# A nanobody interface on a NIPSNAP domain protein

The target was a NIPSNAP domain-containing protein from Ktedonobacterales, possibly one domain of a longer chain. The binding site combined a helical surface with neighbouring strand and loop residues.

Target sequence: MIITHIQYTVRAEYAAENQKYIRRILEDLRTLGRTDIGSSIFVKEDGKTFLHFLFCEHEEAEQTFFQLGSLQAWRTALVESSPEVPLTAPTRLSVVGSTAKLL

Starting nanobody (VHH): DVQLVESGGGLVQAGGSLRVSCAASGRAYILLAMGWFRQAPGKEREFVAAIITSGGRTYYADSVKGRFTISRDSAKNTVYLQMNSLKPEDTAVYYCAAAWFLSSLDEFIEGDFDYWGQGTQVTVSS

The predicted pose of the binder on its target:
């Protein structure tokens, strides 16, 4: 399993717009119907720091996710929004353990 | 993760042309942008050109506009820099660079680029 993590902080006035882009990505994932791709996205208590987790069984699944038009639209819009803390490079995580299914 | 390998550098006379290439491998599908920086002896590394992987929009430093062309072969994950009307001041090590994210589309800064090649020497003689 490949687990990818990114974090960034948007300007407060962009937070609602960022959530609209995120909903579009998640909607496209649901339409895709893939069981080998999962995503969980969180916002911190500040309402503007976002954490994205992507779960893929293999690299082909990860590539399919990164090829989504909605993902590309989100990333371009985020660049143009001049976020307070830039998007981190995607880092891979290793599973230590889980009490729930990740996919 | 992502690996970048440059090729095609060399020695060329002023007014001549040269094309350098950069092949990306690994997780290249995560990249937002690929581009070129250069560093002349005793100088800071400076932006030359970039291409956005989605849509293919291109950007150039003022010093190379009209002389250099960046292009991308998406099937090969390869970026090219065609350098025409070369001048002695173009002499530098040319570095391929790639970014997951950019702080701006108006200014391309070294710190935004996460992945770097080893560089290829371009020397323009008079």
């Amino acid at each position: 399993m490949i687990i990818t993590h990114i974090q960034y902080t948007v300007r407060a006035e962009y937070a609602a717009e960022n959530q609209k882009y995120i909903r579009r990505i998640l909607e496209d994932l649901r339409t895709l119907g893939r069981t080998d791709i999962g995503s969980s996205i969180f916002v911190k208590e500040d309402g503007k720091t976002f954490l994205h987790f992507l779960f893929c069984e293999h690299e082909e699944a990860e590539q399919t996710f990164f090829q989504l038009g909605s993902l590309q639209a989100w990333r371009t819009a985020l660049v143009e929004s001049s976020p307070e803390v830039p998007l981190t490079a995607p880092t891979r995580l290793s599973v230590v353990g889980s009490t729930a299914k990740l996919l | 993760d992502v690996q970048l390998v440059e090729s095609g550098g060399g020695l060329v006379q002023a007014g001549g042309s040269l094309r350098v290439s950069c092949a990306a491998s690994g997780r290249a599908y995560i990249l937002l942008a690929m581009g070129w920086f250069r560093q002349a002896p005793g100088k800071e590394r400076e932006f030359v050109a970039a291409i956005i992987t989605s849509g293919g929009r291109t950007y150039y430093a003022d010093s190379v506009k009209g002389r250099f062309t960046i292009s991308r072969d998406s099937a090969k994950n390869t970026v090219y820099l065609q350098m025409n009307s070369l001048k002695p001041e173009d002499t530098a090590v040319y570095y391929c660079a790639a970014a997951w994210f950019l702080s701006s589309l108006d200014e391309f800064i070294e710190g935004d680029f996460d992945y770097w090649g080893q560089g290829t020497q371009v020397t323009v003689s008079s």

All structures and outcomes here were predicted by computation, and none was measured. Numbering runs sequentially along each chain, without an antibody scheme. Each step made substitutions in the nanobody and was compared with the reference, the best design up to that point.

## CDR1 and CDR3 around the target's Arg75

In step 1, Leu31Gly scored far below the reference. Both residues only grazed the target's Arg75, but the neighbouring binder residue Ile30 lost its packing on target Pro90. Flexible glycine may have loosened CDR1.

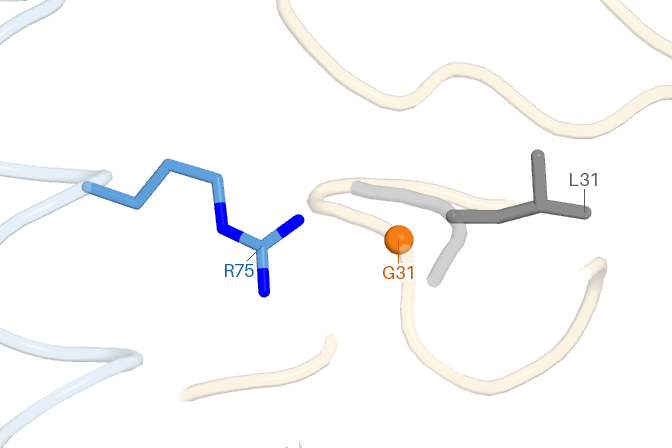
Leu31Gly near Arg75, with the old side chain gray, the new one orange and target residues blue. Throughout, dashed lines are the polar contacts of just the one model drawn; the discussion ignores those that don't recur across predictions.

Step 2, Arg27Asn/Phe101Met, scored below the reference. In CDR1, Arg27 had made a salt bridge with target Glu62 and a hydrogen bond to Thr4, and the short, neutral asparagine kept neither. In CDR3, methionine retained part of Phe101's hydrophobic patch but lost target Pro83 and Pro86. Either change could have been responsible.

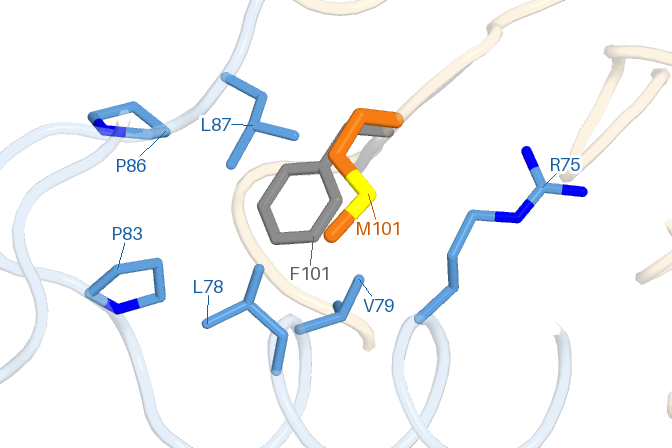
Phe101Met with target Arg75, Leu78, Val79, Pro83, Pro86 and Leu87.

Leu32Ala/Ser104Ala, step 3, fell far below the reference. CDR1 position 32 still packed on target Arg75, and CDR3 position 104 still skimmed Val79, so the contacts did not explain the drop.

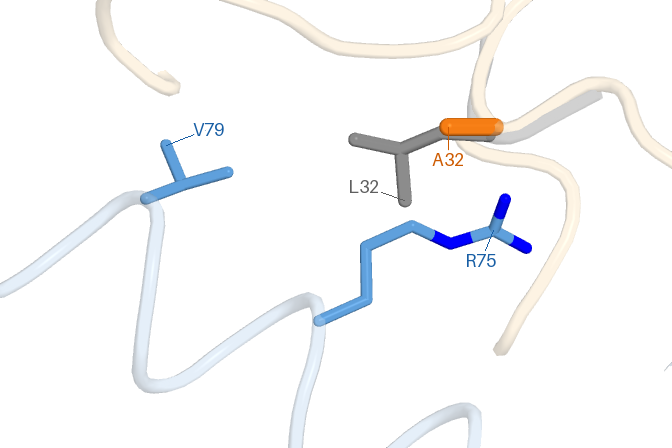
Leu32Ala with target Arg75 and Val79.

Step 4 combined Leu32Gln/Phe101Ile and scored below the reference. Glutamine stayed against target Arg75, while isoleucine gave up Leu78, Pro83 and Pro86. The binder's Ile30 also left Pro90.

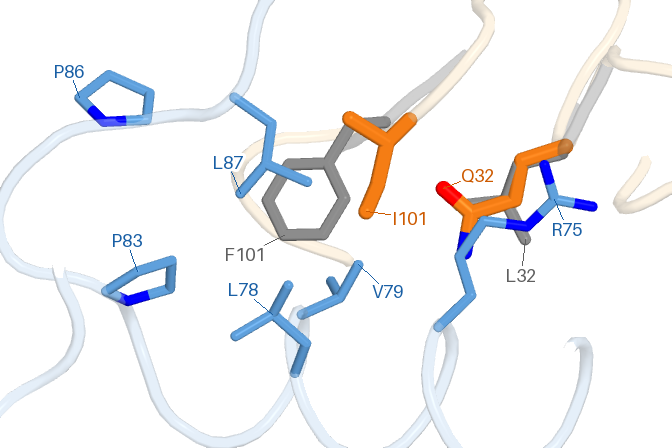
Leu32Gln/Phe101Ile with target residues including Arg75, Leu78, Pro83 and Pro86.

Phe101Ile alone, in step 5, also scored below the reference. The same packing disappeared, along with binder Arg27's hydrogen bond to target Thr4. Isoleucine was thus unfavorable by itself, perhaps because its branched shape fitted less well than the flat ring.

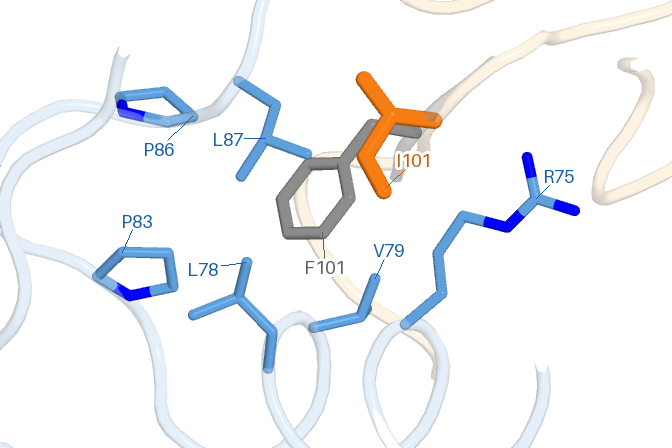
Phe101Ile with target Arg75, Leu78, Val79, Pro83, Pro86 and Leu87.

## The target's Glu62 and Gln72

With Arg27Asn/Tyr29Phe, step 6 landed far below the reference. Phenylalanine preserved Tyr29's packing on target Glu62, Gln63 and Phe66 and added Glu59, but lacked the hydroxyl that had bonded to Glu62. Arg27's salt bridge went too, suggesting that packing could not replace polar partners for this carboxylate.

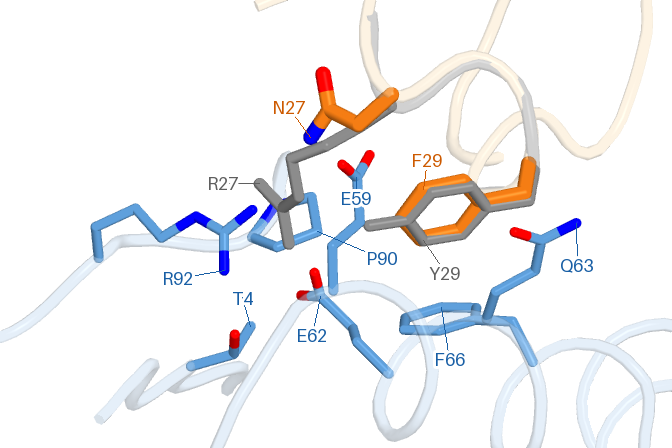
Arg27Asn/Tyr29Phe with target residues including Thr4, Glu62, Phe66 and Arg92.

Step 7, Ser54Asn/Ser103Leu, scored below the reference. CDR2 position 54 remained against target Gln72, and CDR3 position 103 traded a faint touch on Val79 for packing on Pro86. Nothing in these contacts accounted for the decline.

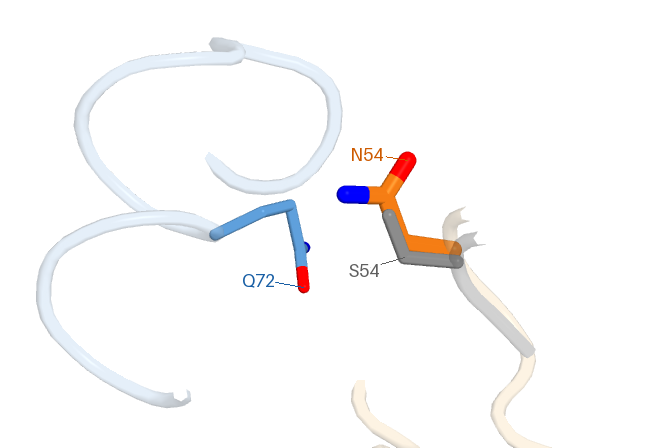
Ser54Asn with target Gln72.

Tyr29Asp/Ser54Val put step 8 far below the reference. No reliable binding arrangement was predicted, so new contacts could not be read. Aspartate might have been repelled by target Glu62, although the valine's part was unknown.

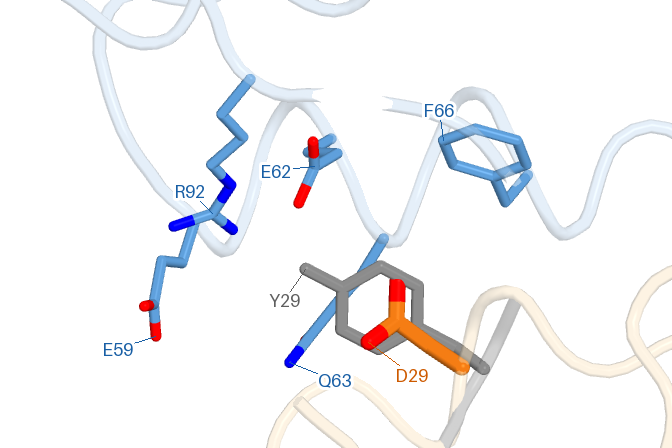
Tyr29Asp with target Glu59, Glu62, Gln63, Phe66 and Arg92.

Step 9 tested Tyr29Ile, which scored far below the reference. Isoleucine packed only on target Gln63, losing Phe66 and both the packing and the hydrogen bond at Glu62. The position appeared to need tyrosine's reach, ring or hydroxyl.

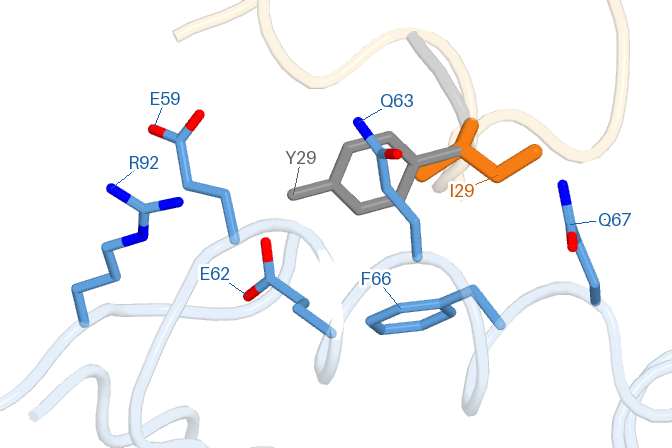
Tyr29Ile with target residues including Glu62, Gln63 and Phe66.

## The helix and loop around the target's Val79

Leu32Val, step 10, scored far below the reference. The shorter side chain hardly reached target Arg75, and binder Phe101 lost its packing on Arg75 and Pro83. Position 32 therefore seemed to support CDR3's fit as well as its own.

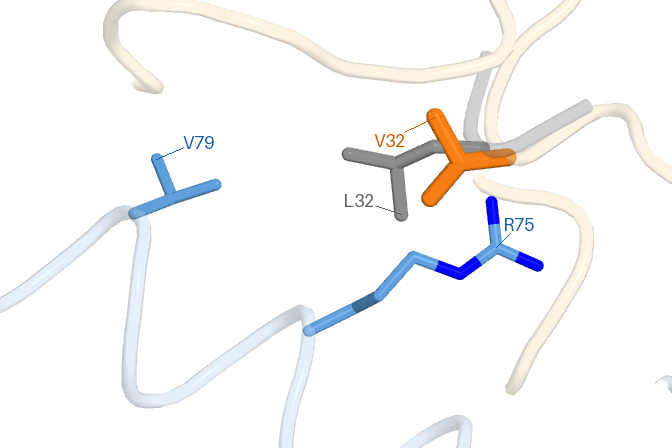
Leu32Val with target Arg75 and Val79.

In step 11, Leu32Ile/Ser104Gln came in below the reference. Isoleucine still packed on target Arg75 and glutamine only brushed Val79, but binder Ser54 lost Gln72. Altered branching may have shifted the fit, though neither substitution was isolated.

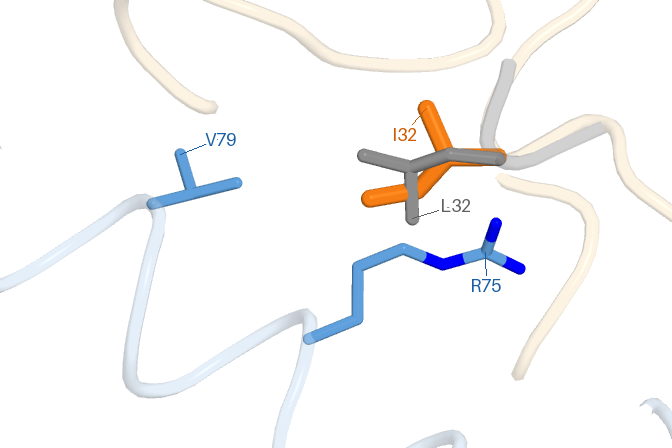
Leu32Ile with target Arg75 and Val79.

Step 12, Leu32Phe/Trp100Phe, scored above the reference and replaced it. Phe32 extended along the target helix from Arg75 to Thr76 and Val79. In CDR3, Phe100 lost tryptophan's contacts with Thr88, including a hydrogen bond to its backbone, but kept the other packing, including Ile6, Phe66, Leu87 and Pro90, and the backbone hydrogen bond to Arg75.

Elsewhere, binder Ser54 gained a hydrogen bond to Gln72, Asp114 packed on target Ala89, and Phe101 left Arg75. Wider coverage of the helix plausibly helped, but the credit belonged to the pair.

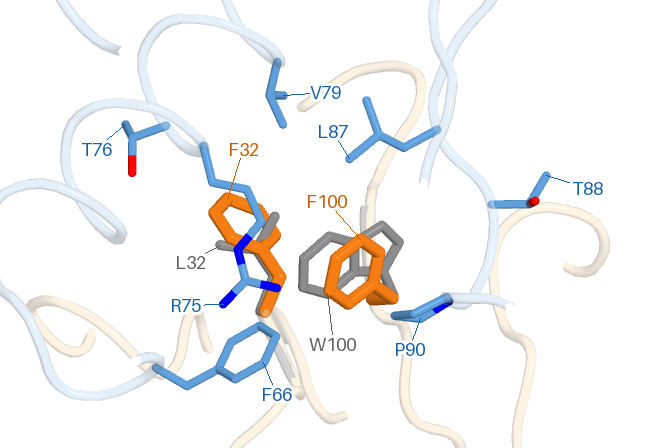
Leu32Phe/Trp100Phe with target residues including Phe66, Arg75, Thr76, Val79 and Thr88.

Gly111Ser, in step 13, scored about level with the reference and was not kept. Neither residue at this CDR3 position made lasting contact with the target.

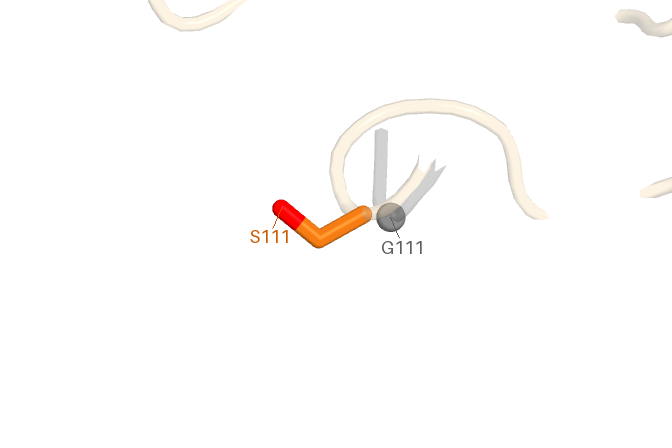
Gly111Ser, with no target residue close enough to draw.

Step 14, Phe32Val/Phe100Leu, dropped far below the reference. Both aromatic rings beside target Arg75 became smaller aliphatic groups, and the model gave no dependable placement for the binder. Lost packing was a likely cause, consistent with valine's result in step 10.

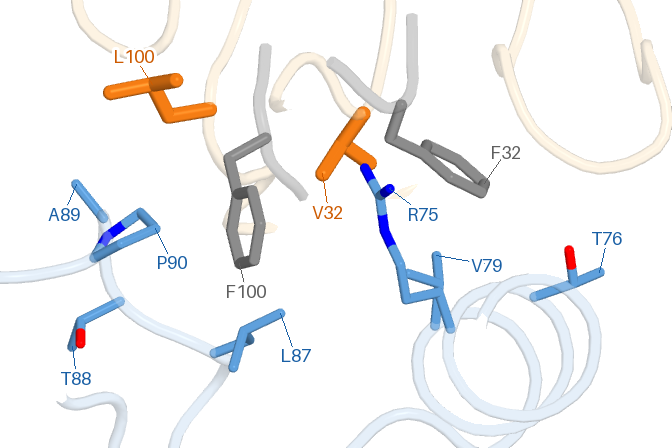
Phe32Val/Phe100Leu with target residues including Arg75, Val79, Leu87 and Pro90.

## The edges of the site

Step 15, Gly55Ser, roughly matched the reference, which stayed unchanged. This CDR2 position had no stable target contact either way. Binder Ser54 lost its hydrogen bond to Gln72, suggesting that the bond mattered little.

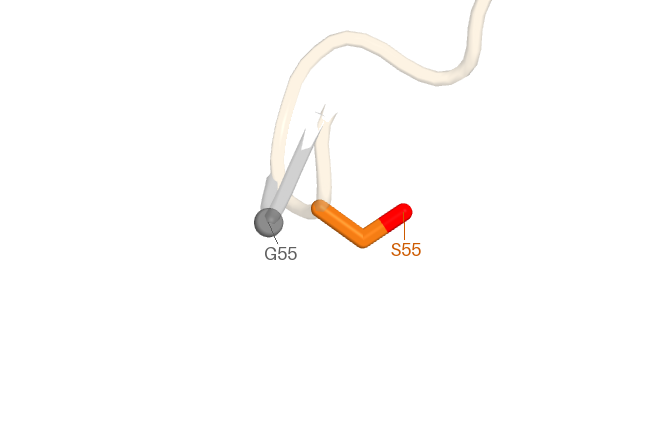
Gly55Ser, with no target residue near enough to show.

Leu105Phe lifted step 16 above the reference and was carried forward. In CDR3, leucine had packed only on target Val79, whereas the ring also covered Thr76 and Glu80. Binder Leu102 gained packing on Val79 and Tyr29 on Glu59, while the Ser54 hydrogen bond disappeared. This single substitution supported the idea that the helix favored broad, nonpolar side chains.

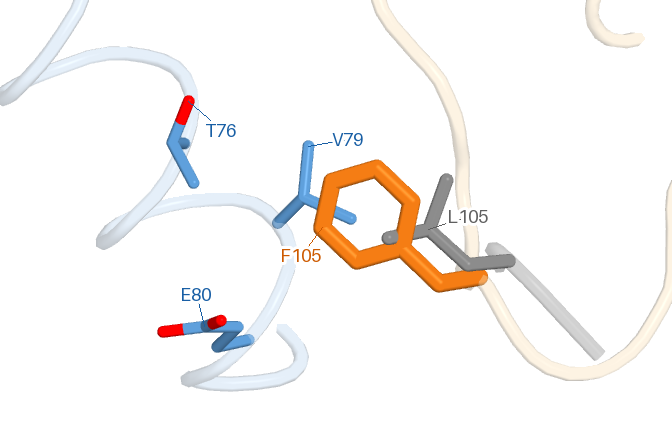
Leu105Phe with target Thr76, Val79 and Glu80.

Step 17, Tyr29Asn/Phe32Tyr, scored below the reference. Tyr29 had by then been hydrogen bonded to both target Glu59 and Glu62, but asparagine kept only packing on Gln63. Tyr32 gained a hydrogen bond to Thr76 and lost Val79. The losses at position 29 echoed step 9, though the effect of Tyr32 could not be separated.

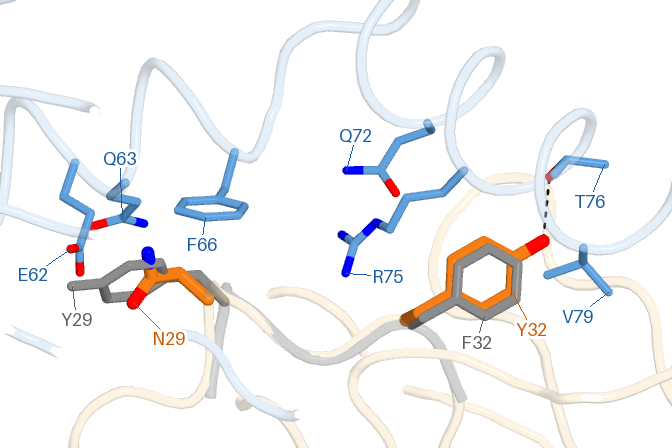
Tyr29Asn/Phe32Tyr with target residues including Glu62, Gln63, Thr76 and Val79.

In step 18, Phe101Gly/Tyr115Trp scored above the reference and was adopted. Glycine surrendered the ring's packing on target Leu78, Val79, Pro83, Pro86 and Leu87. Later in CDR3, Trp115 packed on target Ala89, which tyrosine had only grazed. Binder Asp114 gained a hydrogen bond to Ala89's backbone, while Phe100 left that residue.

Methionine and isoleucine at 101 had appeared in poorer designs, but with an earlier reference. Glycine may have let CDR3 settle differently, or tryptophan may have outweighed a loss.

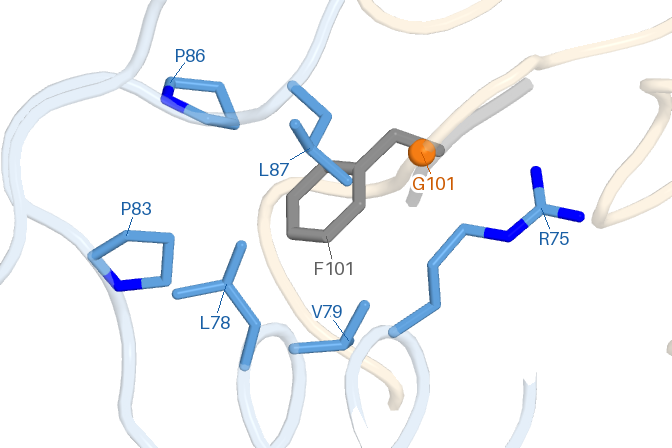
Phe101Gly with target Arg75, Leu78, Val79, Pro83, Pro86 and Leu87.

## What the target wants from a binder

The best design came from step 18 and carried Leu32Phe/Trp100Phe/Phe101Gly/Leu105Phe/Tyr115Trp. It scored far above the starting nanobody, with a confidently predicted interface.

Final sequence: DVQLVESGGGLVQAGGSLRVSCAASGRAYILFAMGWFRQAPGKEREFVAAIITSGGRTYYADSVKGRFTISRDSAKNTVYLQMNSLKPEDTAVYYCAAAFGLSSFDEFIEGDFDWWGQGTQVTVSS

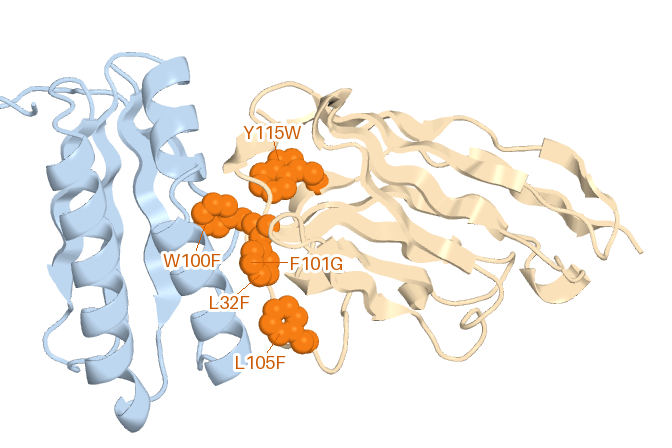
The final complex, with the target pale blue, the binder pale orange and changed side chains as orange spheres.

The predictions favored aromatic packing with a polar anchor. Phenylalanines at binder positions 32 and 105 covered the target helix around Thr76 and Val79. Phe100 and Ile30 packed on target Phe66 and Pro90 and made backbone hydrogen bonds to Arg75. Binder Arg27 and Tyr29 supplied a positive charge and a hydroxyl for target Glu62. Asp114 and Trp115 engaged target Ala89, and a ring at 101 was dispensable in that final combination.

The predictions argued against replacing binder Tyr29, removing Arg27 (tested only in pairs), placing glycine at 31, shrinking position 32 or using isoleucine at 101. Serine at the noncontacting positions 55 and 111 offered no predicted gain.